# Designing a minibinder for a DUF721 domain

The binder covers a largely nonpolar, helical surface near the N-terminus of the target, a DUF721 domain-containing protein from Candidatus Magasanikbacteria, and reaches a loop near its C-terminus. All structures and binding effects here are model predictions, so experiments might show something different.

Target sequence: MNSMLDILNSRQNQSALVRGVTAAMIVTAANEILLKRFGKEILEHASAAYVRNETLCIACLSSIAAQEIKLIEQNFLDELNREIPRANLKKIRYLS

Starting binder, 73 residues: SKARRIATIKKQMKAVDREFSAFLKARGLDPEETLDNFAEYAANSSPESKAIVSLAVRMVKLIIELEEVEAEN

Backbone model:
Amino acid sequence: MNSMLDILNSRQNQSALVRGVTAAMIVTAANEILLKRFGKEILEHASAAYVRNETLCIACLSSIAAQEIKLIEQNFLDELNREIPRANLKKIRYLS
Amino acid sequence: SKARRIATIKKQMKAVDREFSAFLKARGLDPEETLDNFAEYAANSSPESKAIVSLAVRMVKLIIELEEVEAEN
Repeated sequence: MNSMLDILNSRQNQSALVRGVTAAMIVTAANEILLKRFGKEILEHASAAYVRNETLCIACLSSIAAQEIKLIEQNFLDELNREIPRANLKKIRYLS
Repeated sequence: SKARRIATIKKQMKAVDREFSAFLKARGLDPEETLDNFAEYAANSSPESKAIVSLAVRMVKLIIELEEVEAEN
């Protein structure tokens, strides 16, 4: 059985792991920022779901929640990109 | 020095690797399959999944740090 380091010696495997773990860190941090900025009630109407192609996807159950987050979209992205190495997020997609 | 910083980071990576490998072995989990299924662990809130994610985060931070140090002039 190869160790985790042996598997990661491939550049492709390291990149996949870095992307997957970074995506998980982004989703966790995004939900923390939602709680911090909007209070816990926002989490009944919105949650960060996943990252794909430098886009944070936030599942929104109401258009009001989506609009409130969109008003601070750039500040939201800036905070994530500042806190998480290699996040490199470009935009937010609001899913309904 | 750059060389000393690299050696320190690699030592830390070996320590995380030993901890990560021991954790997976105790649970009969294959490292390669764990990486392939990482999204499932990241979405799961069980203590086992959280531990796997935490170990992976520690390793990724070291990988990024090593890349940054190696790229310094």

Each variant is compared with the working design, the best so far. Residues belong to the binder unless marked as the target's.

## The edges of the interface

Q: Is the K61R variant predicted to bind more strongly?

A: No, it appears comparable. Both side chains on helix 3 only graze target M25, so exchanging positive residues probably matters little here.

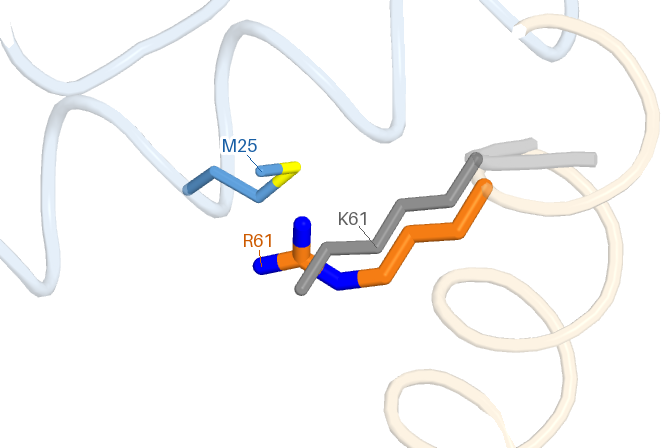
K61R beside target M25, with the old side chain gray, the new one orange and target residues blue. The close-ups each come from a single predicted structure, whose polar contacts are dashed; a bond that most other predictions lack is treated as absent in the text.

Q: Is M13A/L29G/D30E/P31K a stronger binder in the model?

A: No, it is predicted to be weaker. P31 rested against target M1 and I7, while the other three residues made only glancing contact. The variant has no reliable pose, and no single substitution can be blamed.

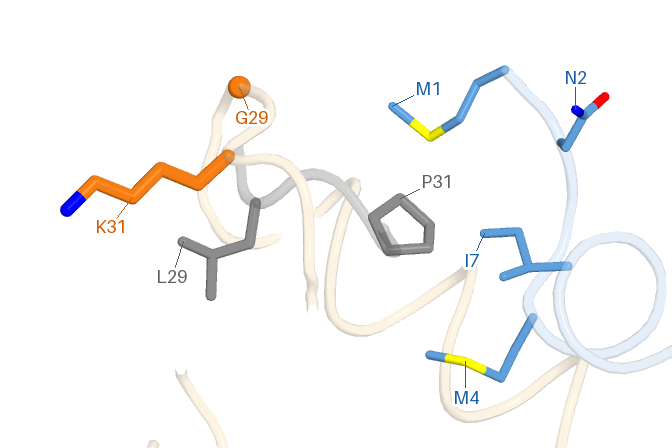
P31K and L29G, laid onto the earlier design's pose, near target M1, N2, M4 and I7.

Q: If E67K were made, would predicted binding suffer?

A: No, it would hold steady. This helix 3 position trades a salt bridge with target R86 for a hydrogen bond to target Q14, which may compensate.

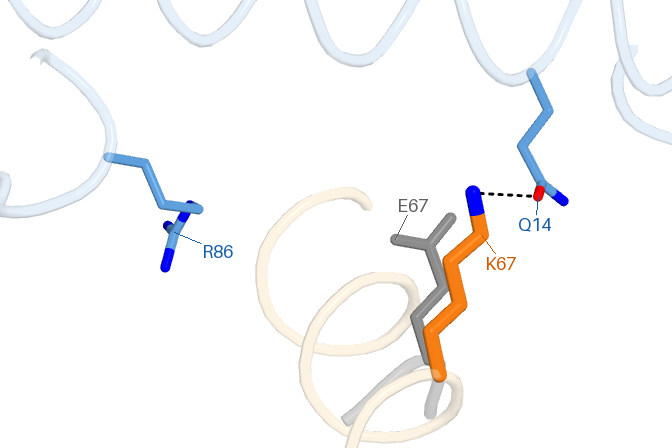
E67K with target Q14 and R86.

Q: Is E67R predicted to bind more strongly?

A: Yes, far more strongly. Arginine gives up the same salt bridge but hydrogen-bonds to target S15 and the backbone of target R11, despite the latter's positive charge. The A42 backbone also gains a hydrogen bond to target T28. Arginine's reach and multiple donors may suit this pose. E67R joins the working design.

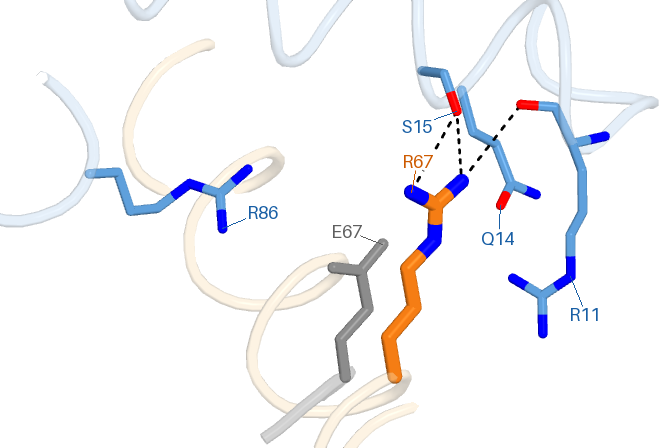
E67R with target R11, Q14, S15 and R86.

Q: Is P31V/E32K expected to be a stronger binder?

A: Yes, stronger in the model. On helix 2, P31 lay against target N2, whereas valine contacts target S3 and M4. K32 settles against target I7, which glutamate only brushed. Added nonpolar contact may explain the gain, though the credit is shared. Both are carried forward.

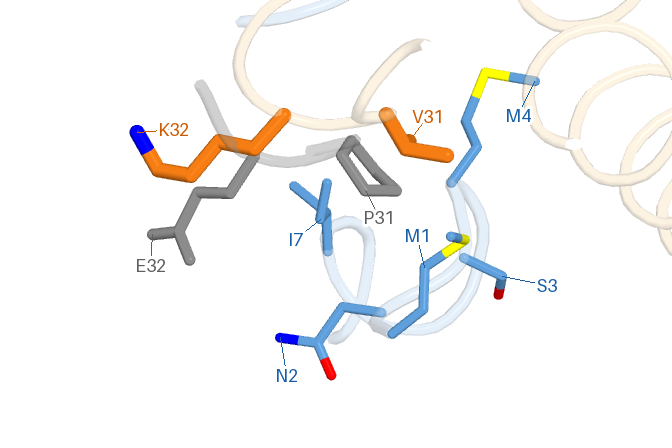
P31V/E32K with target M1, N2, S3, M4 and I7.

## Helix 2 and the neighboring helices

Q: If L35Q/F38W/A43H/R67W were made, would predicted binding suffer?

A: Yes, severely. Polar Q35 meets target I7 instead of M4 and L17. W38 keeps target A24 but loses V21, and H43 finds no lasting partner. W67 exchanges arginine's hydrogen bonds for packing on target Q14, V18 and R86. Any of these could contribute.

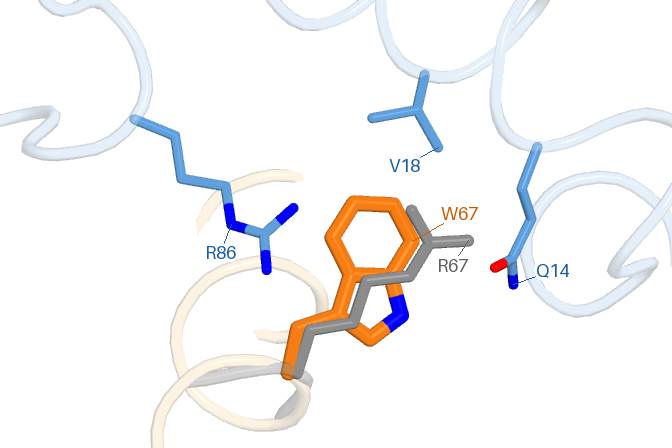
R67W, with the old binder laid onto the new pose, near target Q14, V18 and R86.

Q: Is A42V/M59L predicted to bind more strongly?

A: No, far more weakly. A42 sat against target A24, and M59 on helix 3 reached target M4, L5 and L8. Branched replacements may fit these spaces poorly, but without a dependable pose the cause is uncertain.

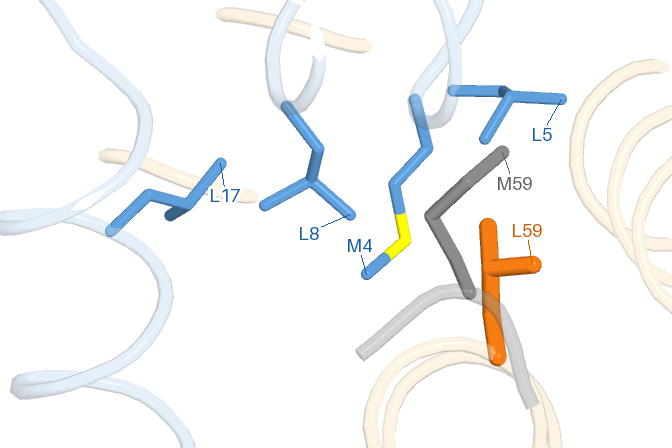
M59L with target M4, L5, L8 and L17.

Q: Is E70V a stronger binder in the model?

A: No, it is predicted to be much weaker. E70 formed a salt bridge with target R11, while valine makes no stable contact. R67 also loses its hydrogen bond to that residue's backbone, suggesting that glutamate helps secure this edge.

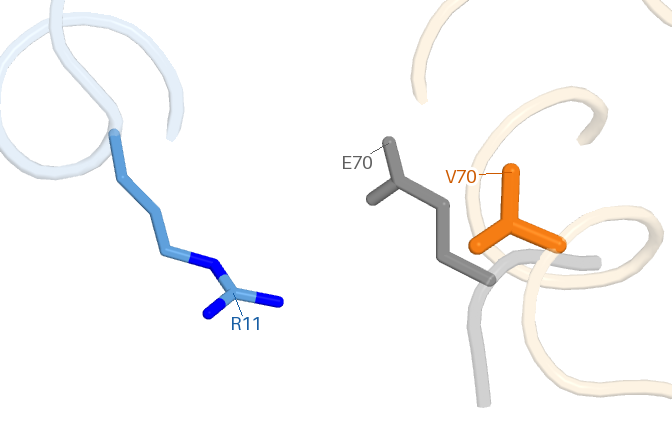
E70V beside target R11.

Q: If F38L were made, would predicted binding suffer?

A: Yes, it would. The ring lay against target V21 and A24, which the smaller leucine only skims, and L35 loses target L17. Leucine probably underfills this shallow nonpolar patch.

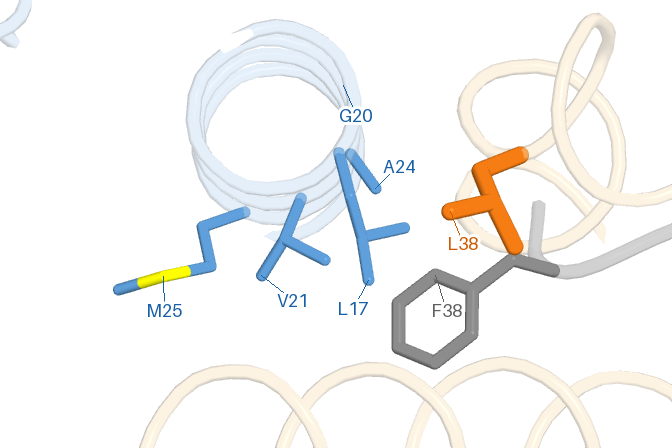
F38L with target L17, G20, V21, A24 and M25.

Q: Is D17S predicted to bind more strongly?

A: No, it appears comparable. Aspartate on helix 1 hydrogen-bonded to target S3 and the backbone of target M4 and L5. Serine keeps only the bond and packing with L5, which seems to suffice. The working design retains D17.

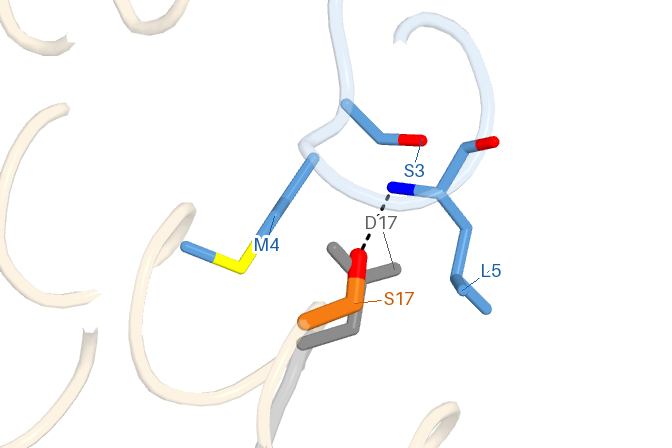
D17S with target S3, M4 and L5.

Q: Is K32L/F38L expected to be a stronger binder?

A: No, much weaker in the model. L38 contacts target V21 but loses A24. The drop exceeds that of F38L alone, suggesting a further cost from K32L. The contacts do not explain that cost, since both lysine and leucine rest on target I7.

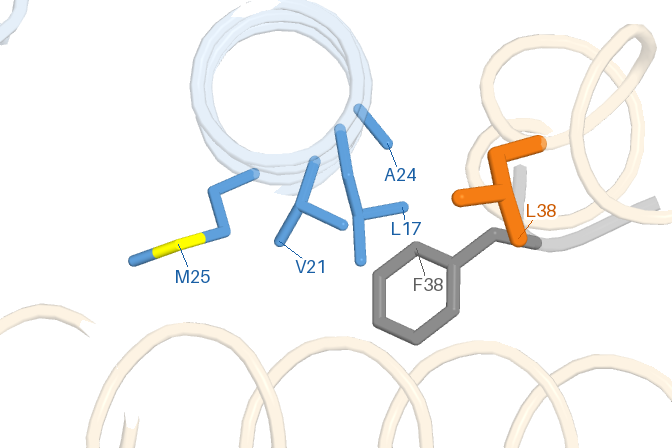
F38L in the K32L/F38L variant, with target L17, V21, A24 and M25.

Q: If A42L were made, would predicted binding suffer?

A: Yes, it would. Leucine contacts target A24, M25 and T28, but the backbone hydrogen bond to T28 disappears, and V53 and V57 both lose target M25. The extra bulk may displace its neighbors.

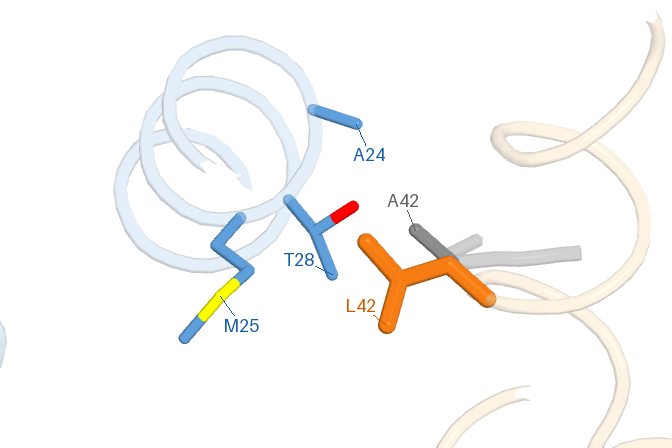
A42L with target A24, M25 and T28.

## Helix 1 and the polar rim

Q: Is D17S/A39P/V57T/E68D predicted to bind more strongly?

A: Yes, it appears to. S17 again holds the target L5 backbone, and P39 has no steady contact where alanine grazed target A24. T57 adds target V21 to its contact with M25, while D68 preserves a salt bridge with target R86. Elsewhere, V31 and L35 gain target I7, and F38 shifts from target A24 toward L17. D17S alone was neutral, so the gain probably involves the others. All four enter the working design.

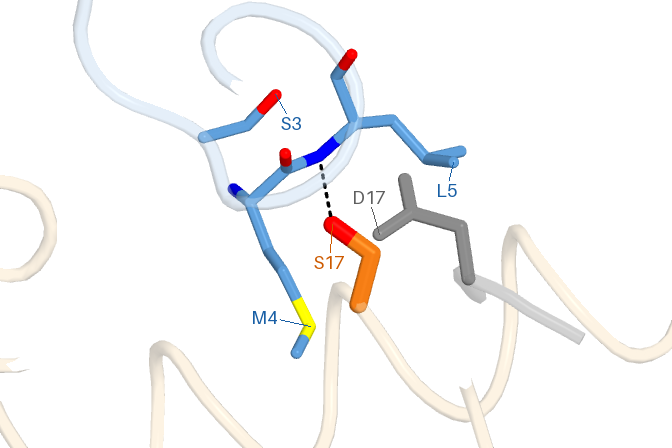
D17S in the combined variant, with target S3, M4 and L5.

Q: Is S17I/S21N/L35F/R67N a stronger binder in the model?

A: No, it is predicted to be far weaker. I17 packs against target M4, L5 and L8 but cannot make serine's hydrogen bond. N21 stays marginal, and F35 trades target I7 for V21. N67 only brushes target Q14, to which arginine now hydrogen-bonds in the working design. Lost polar anchors may matter, though the effects cannot be separated.

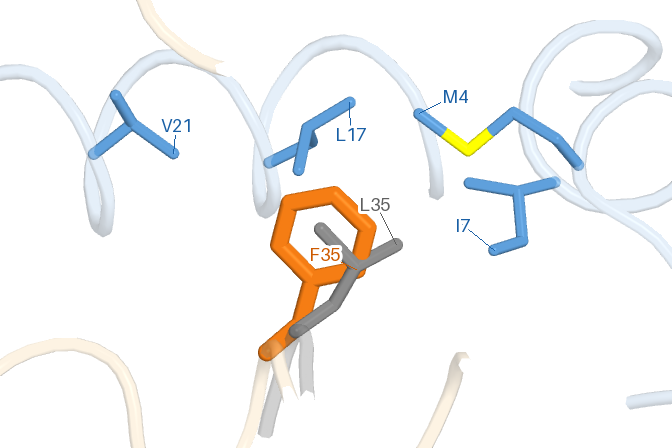
L35F, with the old binder laid onto the new pose, near target M4, I7, L17 and V21.

Q: If R67E were made, would predicted binding suffer?

A: No, it would improve. In the working design, R67 no longer bonds to target R11 or S15 and sits near the like charge of target R86. Glutamate gives up the bond to target Q14 but restores the R86 salt bridge, and I64 gains target P85. Since arginine was favored earlier, the preferred charge seems to depend on the surrounding substitutions and pose. R67E is kept.

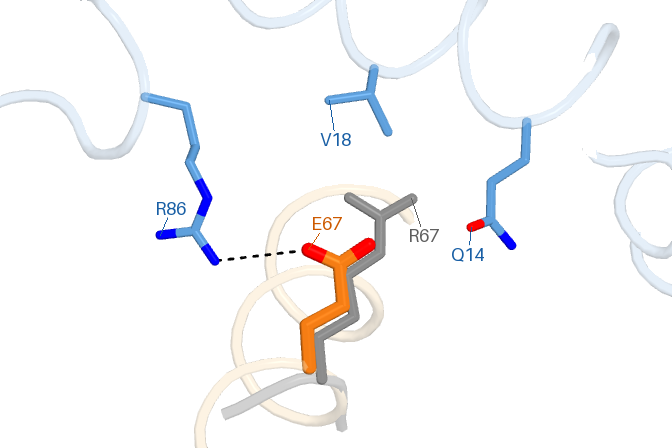
R67E with target Q14, V18 and R86.

## Helix 3 over the nonpolar center

Q: Is V60F predicted to bind more strongly?

A: No, far more weakly. Valine nestled among target L17, V18 and V21. The ring reaches target M25 but leaves L17, as do L35 and F38. It is probably too large for this central spot.

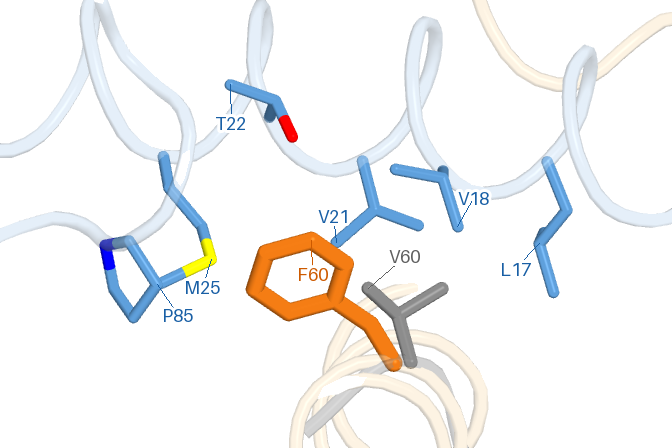
V60F with target L17, V18, V21, T22, M25 and P85.

Q: Is T57F expected to be a stronger binder?

A: No, much weaker in the model. Phenylalanine keeps threonine's contacts with target V21 and M25 and adds A24, but F38 loses target L17. With valine and threonine both tolerated, crowding is a plausible cause.

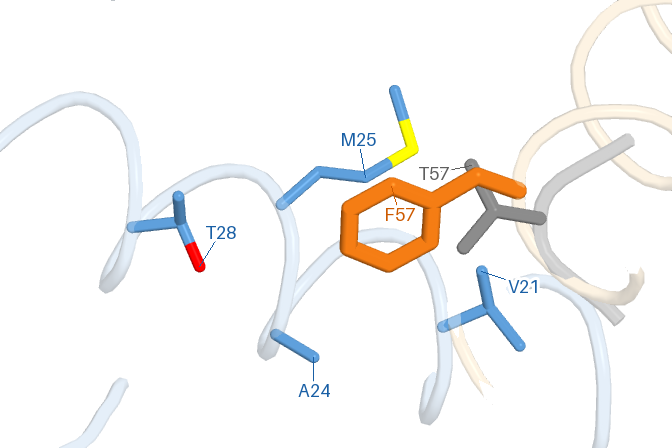
T57F with target V21, A24, M25 and T28.

## What this target wants

The best design carries D17S/P31V/E32K/A39P/V57T/E68D, with position 67 back at glutamate. It has a confidently modelled interface and is predicted to bind far more strongly than the start.

Final binder: SKARRIATIKKQMKAVSREFSAFLKARGLDVKETLDNFPEYAANSSPESKAIVSLATRMVKLIIELEDVEAEN

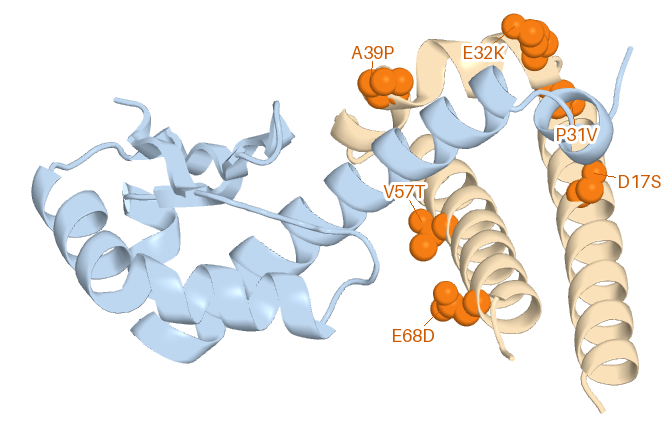
The final complex, with the target pale blue, the binder pale orange and side chains that differ from the start as orange spheres.

The predictions favor a closely fitted nonpolar center over target L17, V18, V21 and M25, with phenylalanine at 38, valine at 60, and small residues at 57 and 42. Target M4, L5 and I7 are covered by F20, V31, K32, L35 and M59, although these were not tested singly. At 17, either serine or aspartate can hydrogen-bond to the target backbone.

At the rim, the predictions favor acidic residues facing the target's arginines: E67 and D68 at target R86, and E70, which paired with target R11 when tested. The charge at 67 is worth rechecking whenever the pose shifts. They disfavor shrinking F38, replacing E70 with valine, and adding bulk at 42, 57 or 60, where a larger side chain can reach new target residues while its neighbors lose their hold.